# Fitting an antibody Fv to an acidic loop of RfbM

A glutamate near the target's C terminus, the last of three in a row, offered the starting antibody both its charge and its backbone. The target was the archaeal mannose-1-phosphate guanylyltransferase RfbM. Nothing was measured in a laboratory: all structures and outcomes were computed.

Target sequence: MSLVRRDSEVGREQAAGARKTYIQWLIDRRDGAPNFELRKFTLEPGGEIPAHLHPDIEHEQYVLRGEYTITLDGKPYKVGPGTAIFIPANTVHSYRNDGDEPAEFLCIIPRREKYGVVWVEEERGSR

Starting Fv: VH: EVQLVQSGAEVKKPGESLKISCKGSGYKSGFPSIGWVRQMPGKGLEWMGMIFIEGSYTRYSPSFQGQVTISADKSITTAYLQWSSLKASDTAMYYCARVRFLDFQFVVDPWGQGTLVTVSS VL: DIVMTQTPLSSPVTLGQPASISCRSSQSLLSNGGSSRLSWLQQRPGQPPRLLIYKASSRFSGVPDRFSGSGAGTDFTLKISRVEAEDVGVYYCMQFSNFQATFGGGTKVEIK

Backbone model:
Amino acid sequence: MSLVRRDSEVGREQAAGARKTYIQWLIDRRDGAPNFELRKFTLEPGGEIPAHLHPDIEHEQYVLRGEYTITLDGKPYKVGPGTAIFIPANTVHSYRNDGDEPAEFLCIIPRREKYGVVWVEEERGSR
Amino acid sequence: EVQLVQSGAEVKKPGESLKISCKGSGYKSGFPSIGWVRQMPGKGLEWMGMIFIEGSYTRYSPSFQGQVTISADKSITTAYLQWSSLKASDTAMYYCARVRFLDFQFVVDPWGQGTLVTVSS
Amino acid sequence: DIVMTQTPLSSPVTLGQPASISCRSSQSLLSNGGSSRLSWLQQRPGQPPRLLIYKASSRFSGVPDRFSGSGAGTDFTLKISRVEAEDVGVYYCMQFSNFQATFGGGTKVEIK
Repeated sequence: MSLVRRDSEVGREQAAGARKTYIQWLIDRRDGAPNFELRKFTLEPGGEIPAHLHPDIEHEQYVLRGEYTITLDGKPYKVGPGTAIFIPANTVHSYRNDGDEPAEFLCIIPRREKYGVVWVEEERGSR
Repeated sequence: EVQLVQSGAEVKKPGESLKISCKGSGYKSGFPSIGWVRQMPGKGLEWMGMIFIEGSYTRYSPSFQGQVTISADKSITTAYLQWSSLKASDTAMYYCARVRFLDFQFVVDPWGQGTLVTVSS
Repeated sequence: DIVMTQTPLSSPVTLGQPASISCRSSQSLLSNGGSSRLSWLQQRPGQPPRLLIYKASSRFSGVPDRFSGSGAGTDFTLKISRVEAEDVGVYYCMQFSNFQATFGGGTKVEIK
């Protein structure tokens, strides 16, 4: 069944494992979406999602508002509105908003029976 | 300091089941990912698969998919490798090893001492 | 599937002389951050493997400075500047991606 709704109608949750970061499940399996789930993330100032990966889950993201840093496979990128981001499955990634304004991005993931997260402890080899 | 201690050597007959263990200690936070490696007598190293203990997520090498089961018990920081029906060709040394994230890449260290499995009629 | 090819198969060396081991991958191991995801392992007789080098050239903690790694992308080299008796064993290159390690076939270093 088709669906049109405003994001203001969708509850905002603390993103698990993150700091000052919130998720809205805009369209997902509960709406009958068979292949993809559409989410909106909000990184408040100082918001952070630590280094992690999702087994077998690719991400397609689009920045709506503000600026933040995404680190992909060890390389940081400062991103802003209009930026598209592809995160291949099993890629270690992290996010931080070092600014003083909120940042927002859309995130599309494939629908899976189970979603996992693997939080990784970043280690430094010096010394 | 992380250490991996494996269960002792096994002598089995074809068709028997077997479950060997890899107990970790010295973790500062969480129970890390564990991989399993086969080394047949006189041969090189072969990756069998791994488990992410947090979330109980496993991945097998294609040539071992369906041949073994990798599992873990998080409460005792122990990973397992098991066969439902051993073959003589399963005679090998089996290592467990920690998969860790160092300088933005995965490396495999430390390794357990190995478990020798001998399967003979 | 990434294939790792090592040469030589065997490297007999005189004590105190250098050894050089080559590894070639079928695909680039270069990360997004610019380093190569290539490790070198040492397996002494009767022992489990141990990590020597990661990121193609970074020496792991406790590894003597006579071990050095070089190369990028698809072609890598491990050098032992002066071989000692304790360096006898089999050396493997290794890559890890998509939850799989792939090993080279190994190079046996022995004293002649």

HC and LC mark the antibody's heavy and light chains, each numbered sequentially, and unprefixed residues belong to the target. That glutamate, Glu123, formed salt bridges with HC Arg98 and HC Arg100 and backbone hydrogen bonds with HC Phe101 and HC Asp103. Each mutant was built from and compared with the reference, the best design up to that point.

## 1. LC F99L

LC Phe99, in CDR-L3, rested against Leu53, Pro55 and Asn90. With LC F99L, predicted binding improved, and the mutant became the reference. Leucine kept Leu53 and Asn90 but released Pro55, while LC Asn32 lost its hydrogen bond to Tyr77. These losses did not explain the gain, though the smaller side chain may have fitted more comfortably.

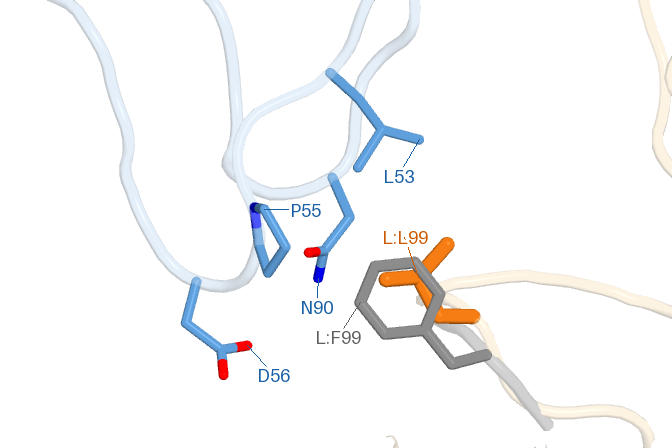
LC F99L is shown with the old side chain gray, the new one orange, and target Leu53, Pro55, Asp56 and Asn90 blue. Dashes in these pictures mark polar contacts in a single prediction; only those that persist from model to model count as bonds in the text.

## 2. HC L102F

HC Leu102, in CDR-H3, lay against Glu123 and Arg124. In the prediction, HC L102F looked like a large step backward. The ring retained both neighbors and added Gly125, so lost contacts were not the explanation. Its bulk may have strained the loops.

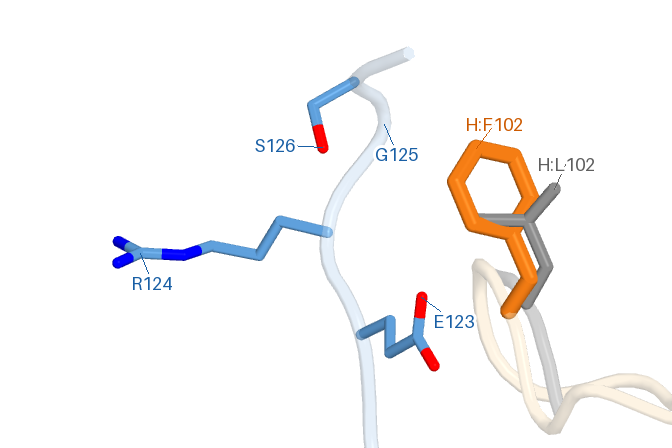
HC L102F is shown beside target Glu123, Arg124 and Gly125.

## 3. HC K28N

HC Lys28, in CDR-H1, had no lasting contact with the target. After HC K28N, predicted affinity was lower. Asparagine touched the terminal Arg127 and hydrogen-bonded to its backbone. Restraining a flexible chain end may have cost more than the bond returned.

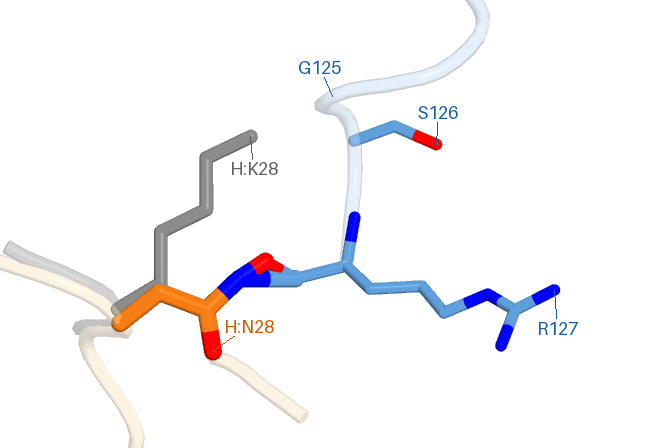
HC K28N is shown near target Ser126 and Arg127, with the old binder overlaid on the new pose.

## 4. HC F104G

HC Phe104, in CDR-H3, contacted Gly74 and Arg124. The modelled HC F104G variant looked like a better binder and became the reference. Glycine only grazed Asp73 and Gly74, and LC Asn32 left Lys75, but HC Phe101 now reached Asp73. Removing the ring perhaps let CDR-H3 settle more favorably.

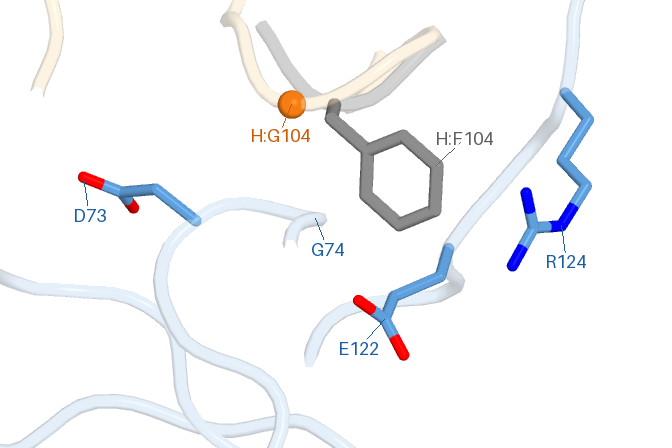
HC F104G is shown with target Asp73, Gly74, Glu122 and Arg124.

## 5. HC F106Y

HC Phe106, in CDR-H3, sat on the hydrophobic pair Leu53 and Val92. Against the reference, HC F106Y was predicted to lose heavily on binding. Tyrosine scarcely reached either residue, probably because this nonpolar patch could not satisfy its hydroxyl group.

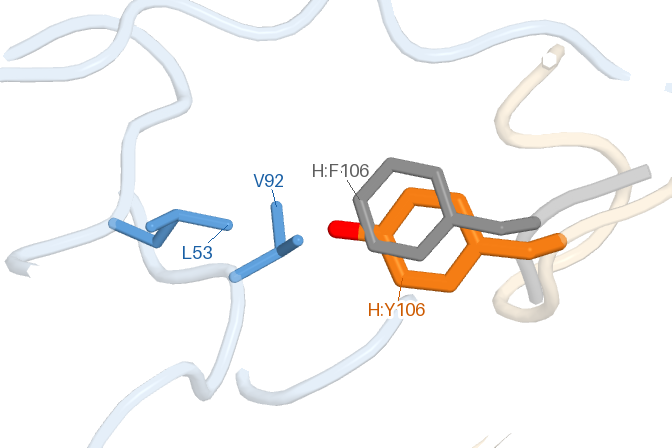
HC F106Y is shown beside target Leu53 and Val92.

## 6. HC R100F and HC F101Y

In CDR-H3, HC Arg100 paired with Glu123, while HC Phe101 bonded to that residue's backbone and touched Asp73, Val92, Val120 and Glu122. The computed consequence of HC R100F with HC F101Y was a loss in binding.

HC Phe100 met Glu121 and Glu123 but could form no salt bridge. HC Tyr101 gained a backbone bond to Glu121 and lost Asp73 and Val120. New contacts elsewhere, including a salt bridge from HC Arg98 to Glu121, apparently did not compensate, although neither substitution could be blamed alone.

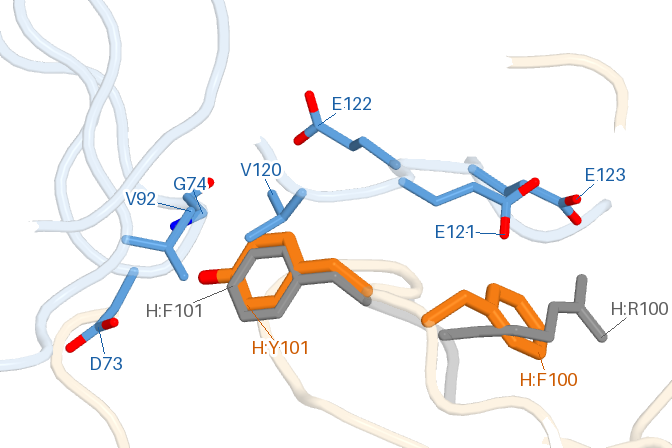
HC R100F and HC F101Y are shown with target Asp73, Val92 and Val120 through Glu123.

## 7. HC D103Y

HC Asp103, in CDR-H3, hydrogen-bonded to the backbones of Glu123 and Gly125 and leaned on Arg124. With HC D103Y, predicted binding weakened relative to the reference. Tyrosine merely rested on Glu123, and the antibody shifted, gaining contacts at Pro55 and Val117 but losing both Glu123 salt bridges. Aspartate had probably helped align the two backbones.

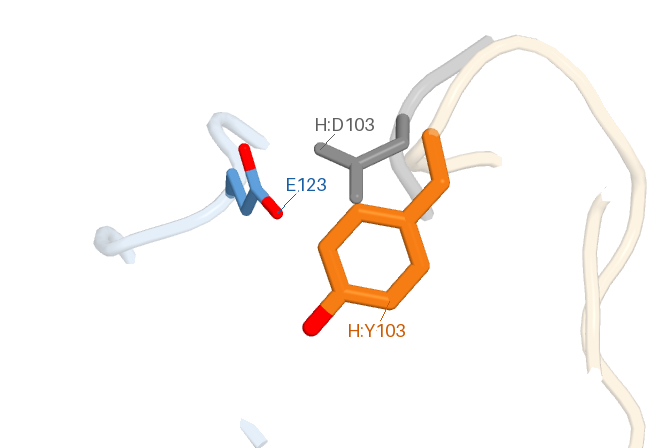
HC D103Y is shown beside target Glu123, with the old binder overlaid on the new pose.

## 8. HC D103N and LC N98E

HC Asp103 held the stretch from Glu123 to Gly125, and LC Asn98, in CDR-L3, hydrogen-bonded to Asn90. As modelled, HC D103N with LC N98E looked like a step backward. In a shifted pose, HC Asn103 bonded to the backbones of Glu121 and Glu123, while LC Glu98 found no stable partner. Either the altered alignment or the missing Asn90 bond could have been responsible.

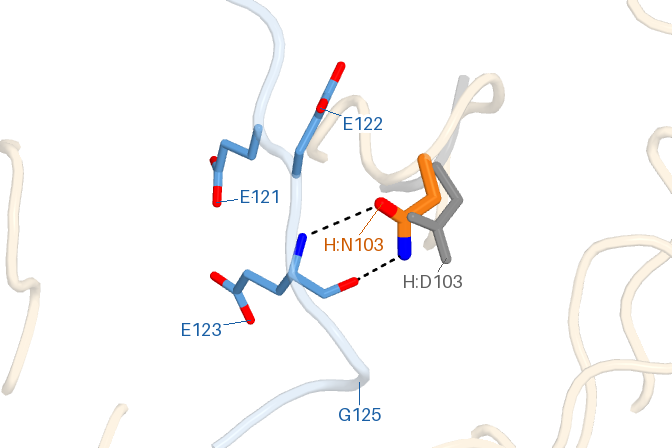
HC D103N is shown near target Glu121 and Glu123, with the old binder overlaid on the new pose.

## 9. HC G104L

HC Gly104 only brushed Asp73 and Gly74. After HC G104L, expected affinity was much lower. Leucine pressed against Gly74 and Glu122, and LC Asn32 gained contacts, but HC Phe101 lost Asp73 and HC Tyr57 lost Val118. A side chain here seemed to undo the fit that glycine had allowed.

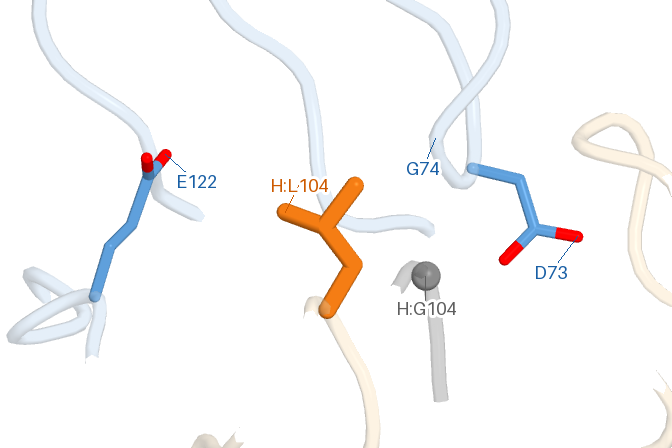
HC G104L is shown with target Asp73, Gly74 and Glu122.

## 10. HC L102Y and HC D103S

HC Leu102 and HC Asp103 both engaged Glu123 and Arg124. The variant carrying HC L102Y and HC D103S looked like a worse binder in the prediction. Both new residues made only glancing contact, and the hydrogen bonds at HC position 103 disappeared. The pair probably loosened the hold on this loop.

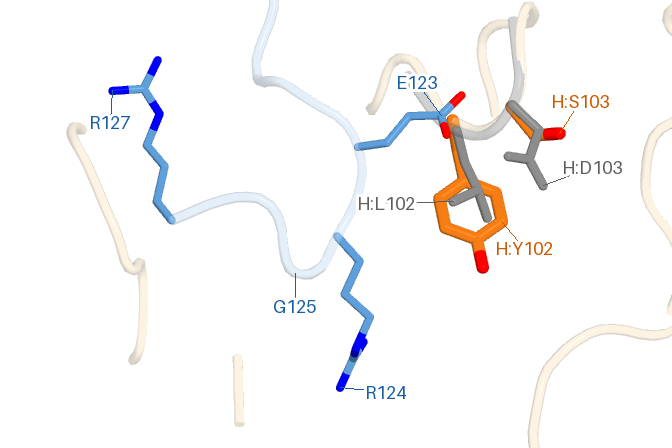
HC L102Y and HC D103S are shown near target Glu123, Arg124 and Gly125.

## 11. LC K55S

LC Lys55, in CDR-L2, had no consistent target partner. Against the reference, LC K55S roughly tied on predicted binding and was not kept. Serine likewise stayed clear of the target. HC Arg98 lost its salt bridge to Glu123, suggesting that this bridge was dispensable here.

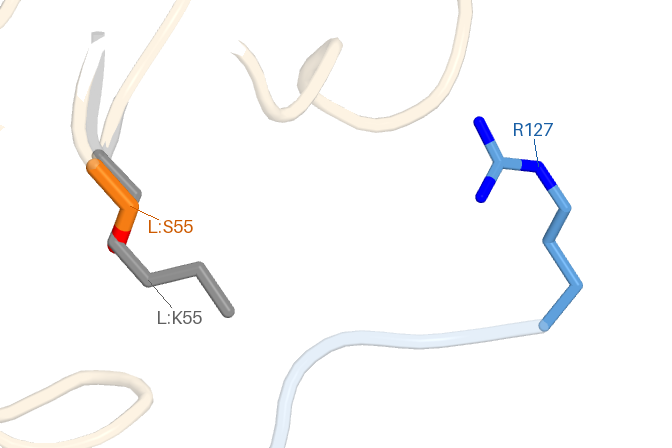
LC K55S is shown with target Arg127.

## 12. HC G104I

HC Gly104 lay at the edge of Asp73 and Gly74. For complex formation, the predicted consequence of HC G104I was a loss. Isoleucine made no persistent contact, and the antibody shifted, gaining contacts at Pro55 and Asp56 but surrendering both Glu123 salt bridges. The branched residue may have prevented a loop shape open to glycine.

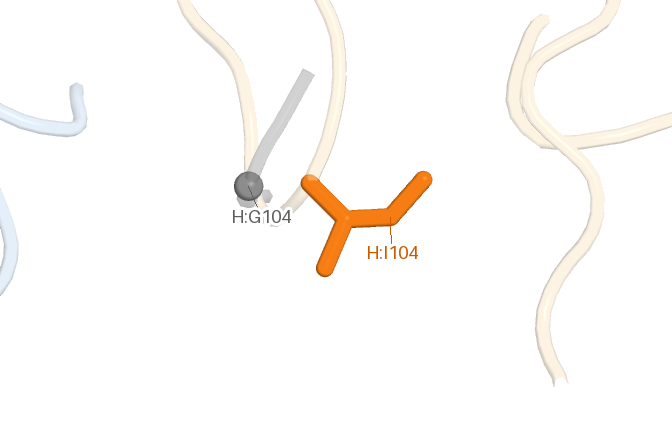
HC G104I is shown with the old binder overlaid on the new pose and no target residue within drawing range.

## 13. HC Y57K and LC Y54W

HC Tyr57, in CDR-H2, spanned Pro55 and Val118, while framework residue LC Tyr54 grazed Gly125. With HC Y57K and LC Y54W, computed binding weakened sharply. Lysine retained only Val118, tryptophan had no regular partner, and the HC Arg98 bridge to Glu123 was lost. Removing the aromatic ring from Pro55 was a plausible cause, but it was not tested alone.

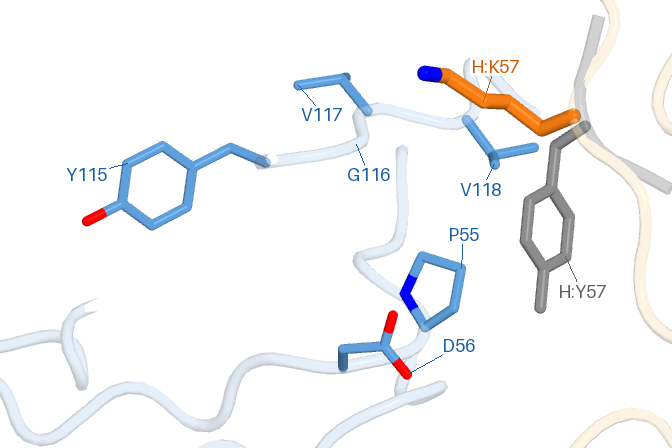
HC Y57K is shown with target Pro55, Asp56 and Val118.

## 14. HC D103N and LC Y54H

HC Asp103 bonded to Glu123 and Gly125, and LC Tyr54 lightly touched the latter. The mutant combining HC D103N and LC Y54H looked like a setback for predicted binding. The antibody adopted a different pose, with histidine disengaged and asparagine bonding to Glu121 and Glu123. Both mutants containing HC Asn103 thus moved its backbone pairing to Glu121, hinting that aspartate helped set the register.

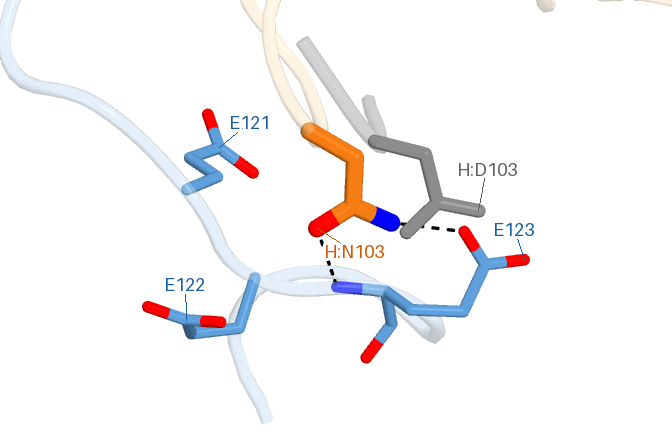
HC D103N is shown beside target Glu121 through Glu123, with the old binder overlaid on the new pose.

## 15. HC L102V and HC G104E

HC Leu102 covered Glu123 and Arg124, and HC Gly104 skimmed Asp73 and Gly74. After HC L102V with HC G104E, modelled affinity was lower. Valine reached only Glu123, while glutamate just brushed Asp73. Shorter reach, repulsion between acids or lost flexibility could each have contributed.

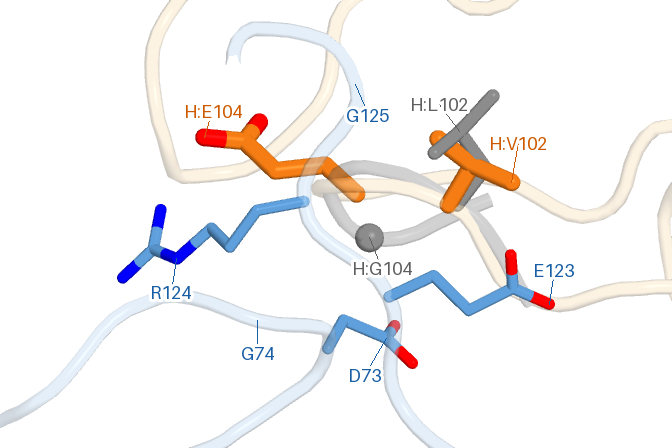
HC L102V and HC G104E are shown with target Asp73, Gly74, Glu123 and Arg124.

## 16. LC N98Q

LC Asn98 shared a hydrogen bond with Asn90. In the model, the LC N98Q variant looked like a far worse binder than the reference. Glutamine lost that bond, the pose shifted, and both Glu123 salt bridges broke. One extra methylene probably put the amide out of position.

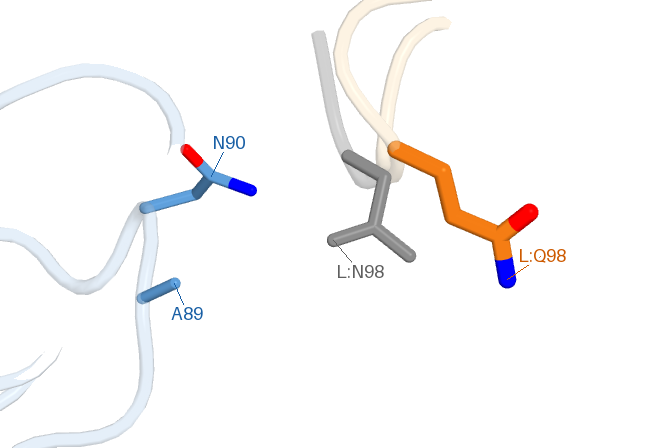
LC N98Q is shown near target Ala89 and Asn90.

## 17. HC G30K and LC G33N

HC Gly30, in CDR-H1, made no sustained contact, and LC Gly33, in CDR-L1, grazed Lys75. Against the reference, HC G30K with LC G33N was predicted to win on binding, and both were kept.

Asparagine hydrogen-bonded to the Asp73 backbone and rested against Lys75. Lysine lightly touched Glu121, against which HC Ser29 now packed. The new bond and a positive charge near the acidic loop may both have helped, but their effects were not separated.

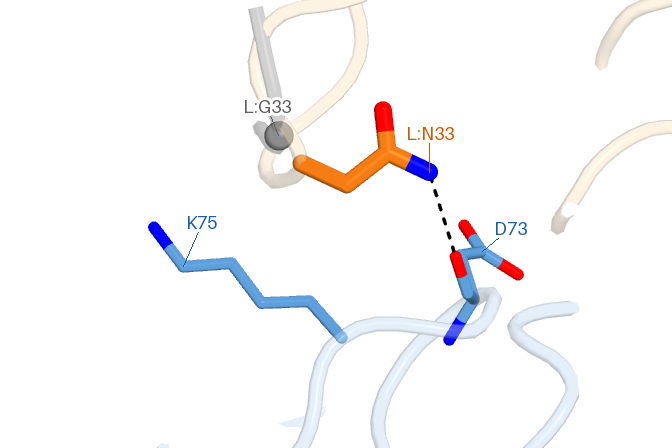
LC G33N is shown beside target Asp73 and Lys75.

## The resulting design

The best design carried LC F99L, HC F104G, HC G30K and LC G33N, and its predicted binding was far better than that of the start.

Final Fv: VH: EVQLVQSGAEVKKPGESLKISCKGSGYKSKFPSIGWVRQMPGKGLEWMGMIFIEGSYTRYSPSFQGQVTISADKSITTAYLQWSSLKASDTAMYYCARVRFLDGQFVVDPWGQGTLVTVSS VL: DIVMTQTPLSSPVTLGQPASISCRSSQSLLSNNGSSRLSWLQQRPGQPPRLLIYKASSRFSGVPDRFSGSGAGTDFTLKISRVEAEDVGVYYCMQFSNLQATFGGGTKVEIK

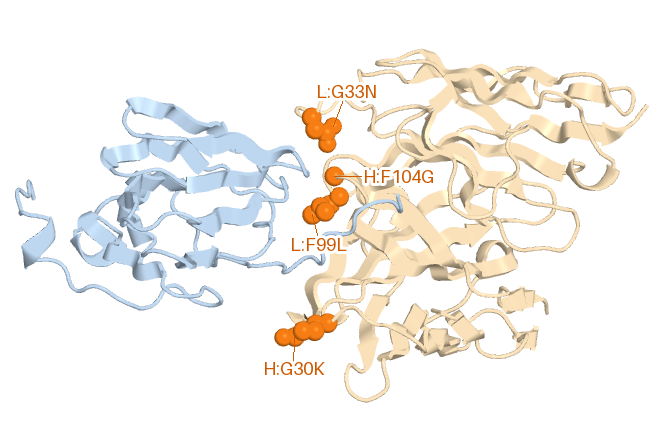
The whole final complex is shown with the target pale blue, the binder pale orange, and side chains that differ from the start as orange spheres.

## What the target wanted from a binder

The predictions favored a CDR-H3 laid along Glu123 to Gly125. HC Arg100 supplied positive charge, HC Phe101 and HC Asp103 paired with the target backbone, and HC Leu102 provided medium-sized aliphatic packing. Glycine did best at HC position 104.

Around Leu53 and Val92, they favored nonpolar side chains, namely HC Phe106 and LC Leu99. The preferred rim had aromatic HC Tyr57 on Pro55 and Val118, the short amide of LC Asn98 at Asn90, and HC Arg59 and LC Arg37 opposite Asp56 and Asp73, respectively. HC Lys30 and LC Asn33 were supported only as a pair.

The predictions disfavored rings at HC position 102, replacement of HC Asp103, bulk at HC position 104, a hydroxyl on HC Phe106 and a longer side chain at LC position 98. Extra contacts alone were a poor guide, since several mutants gained them and still fared worse.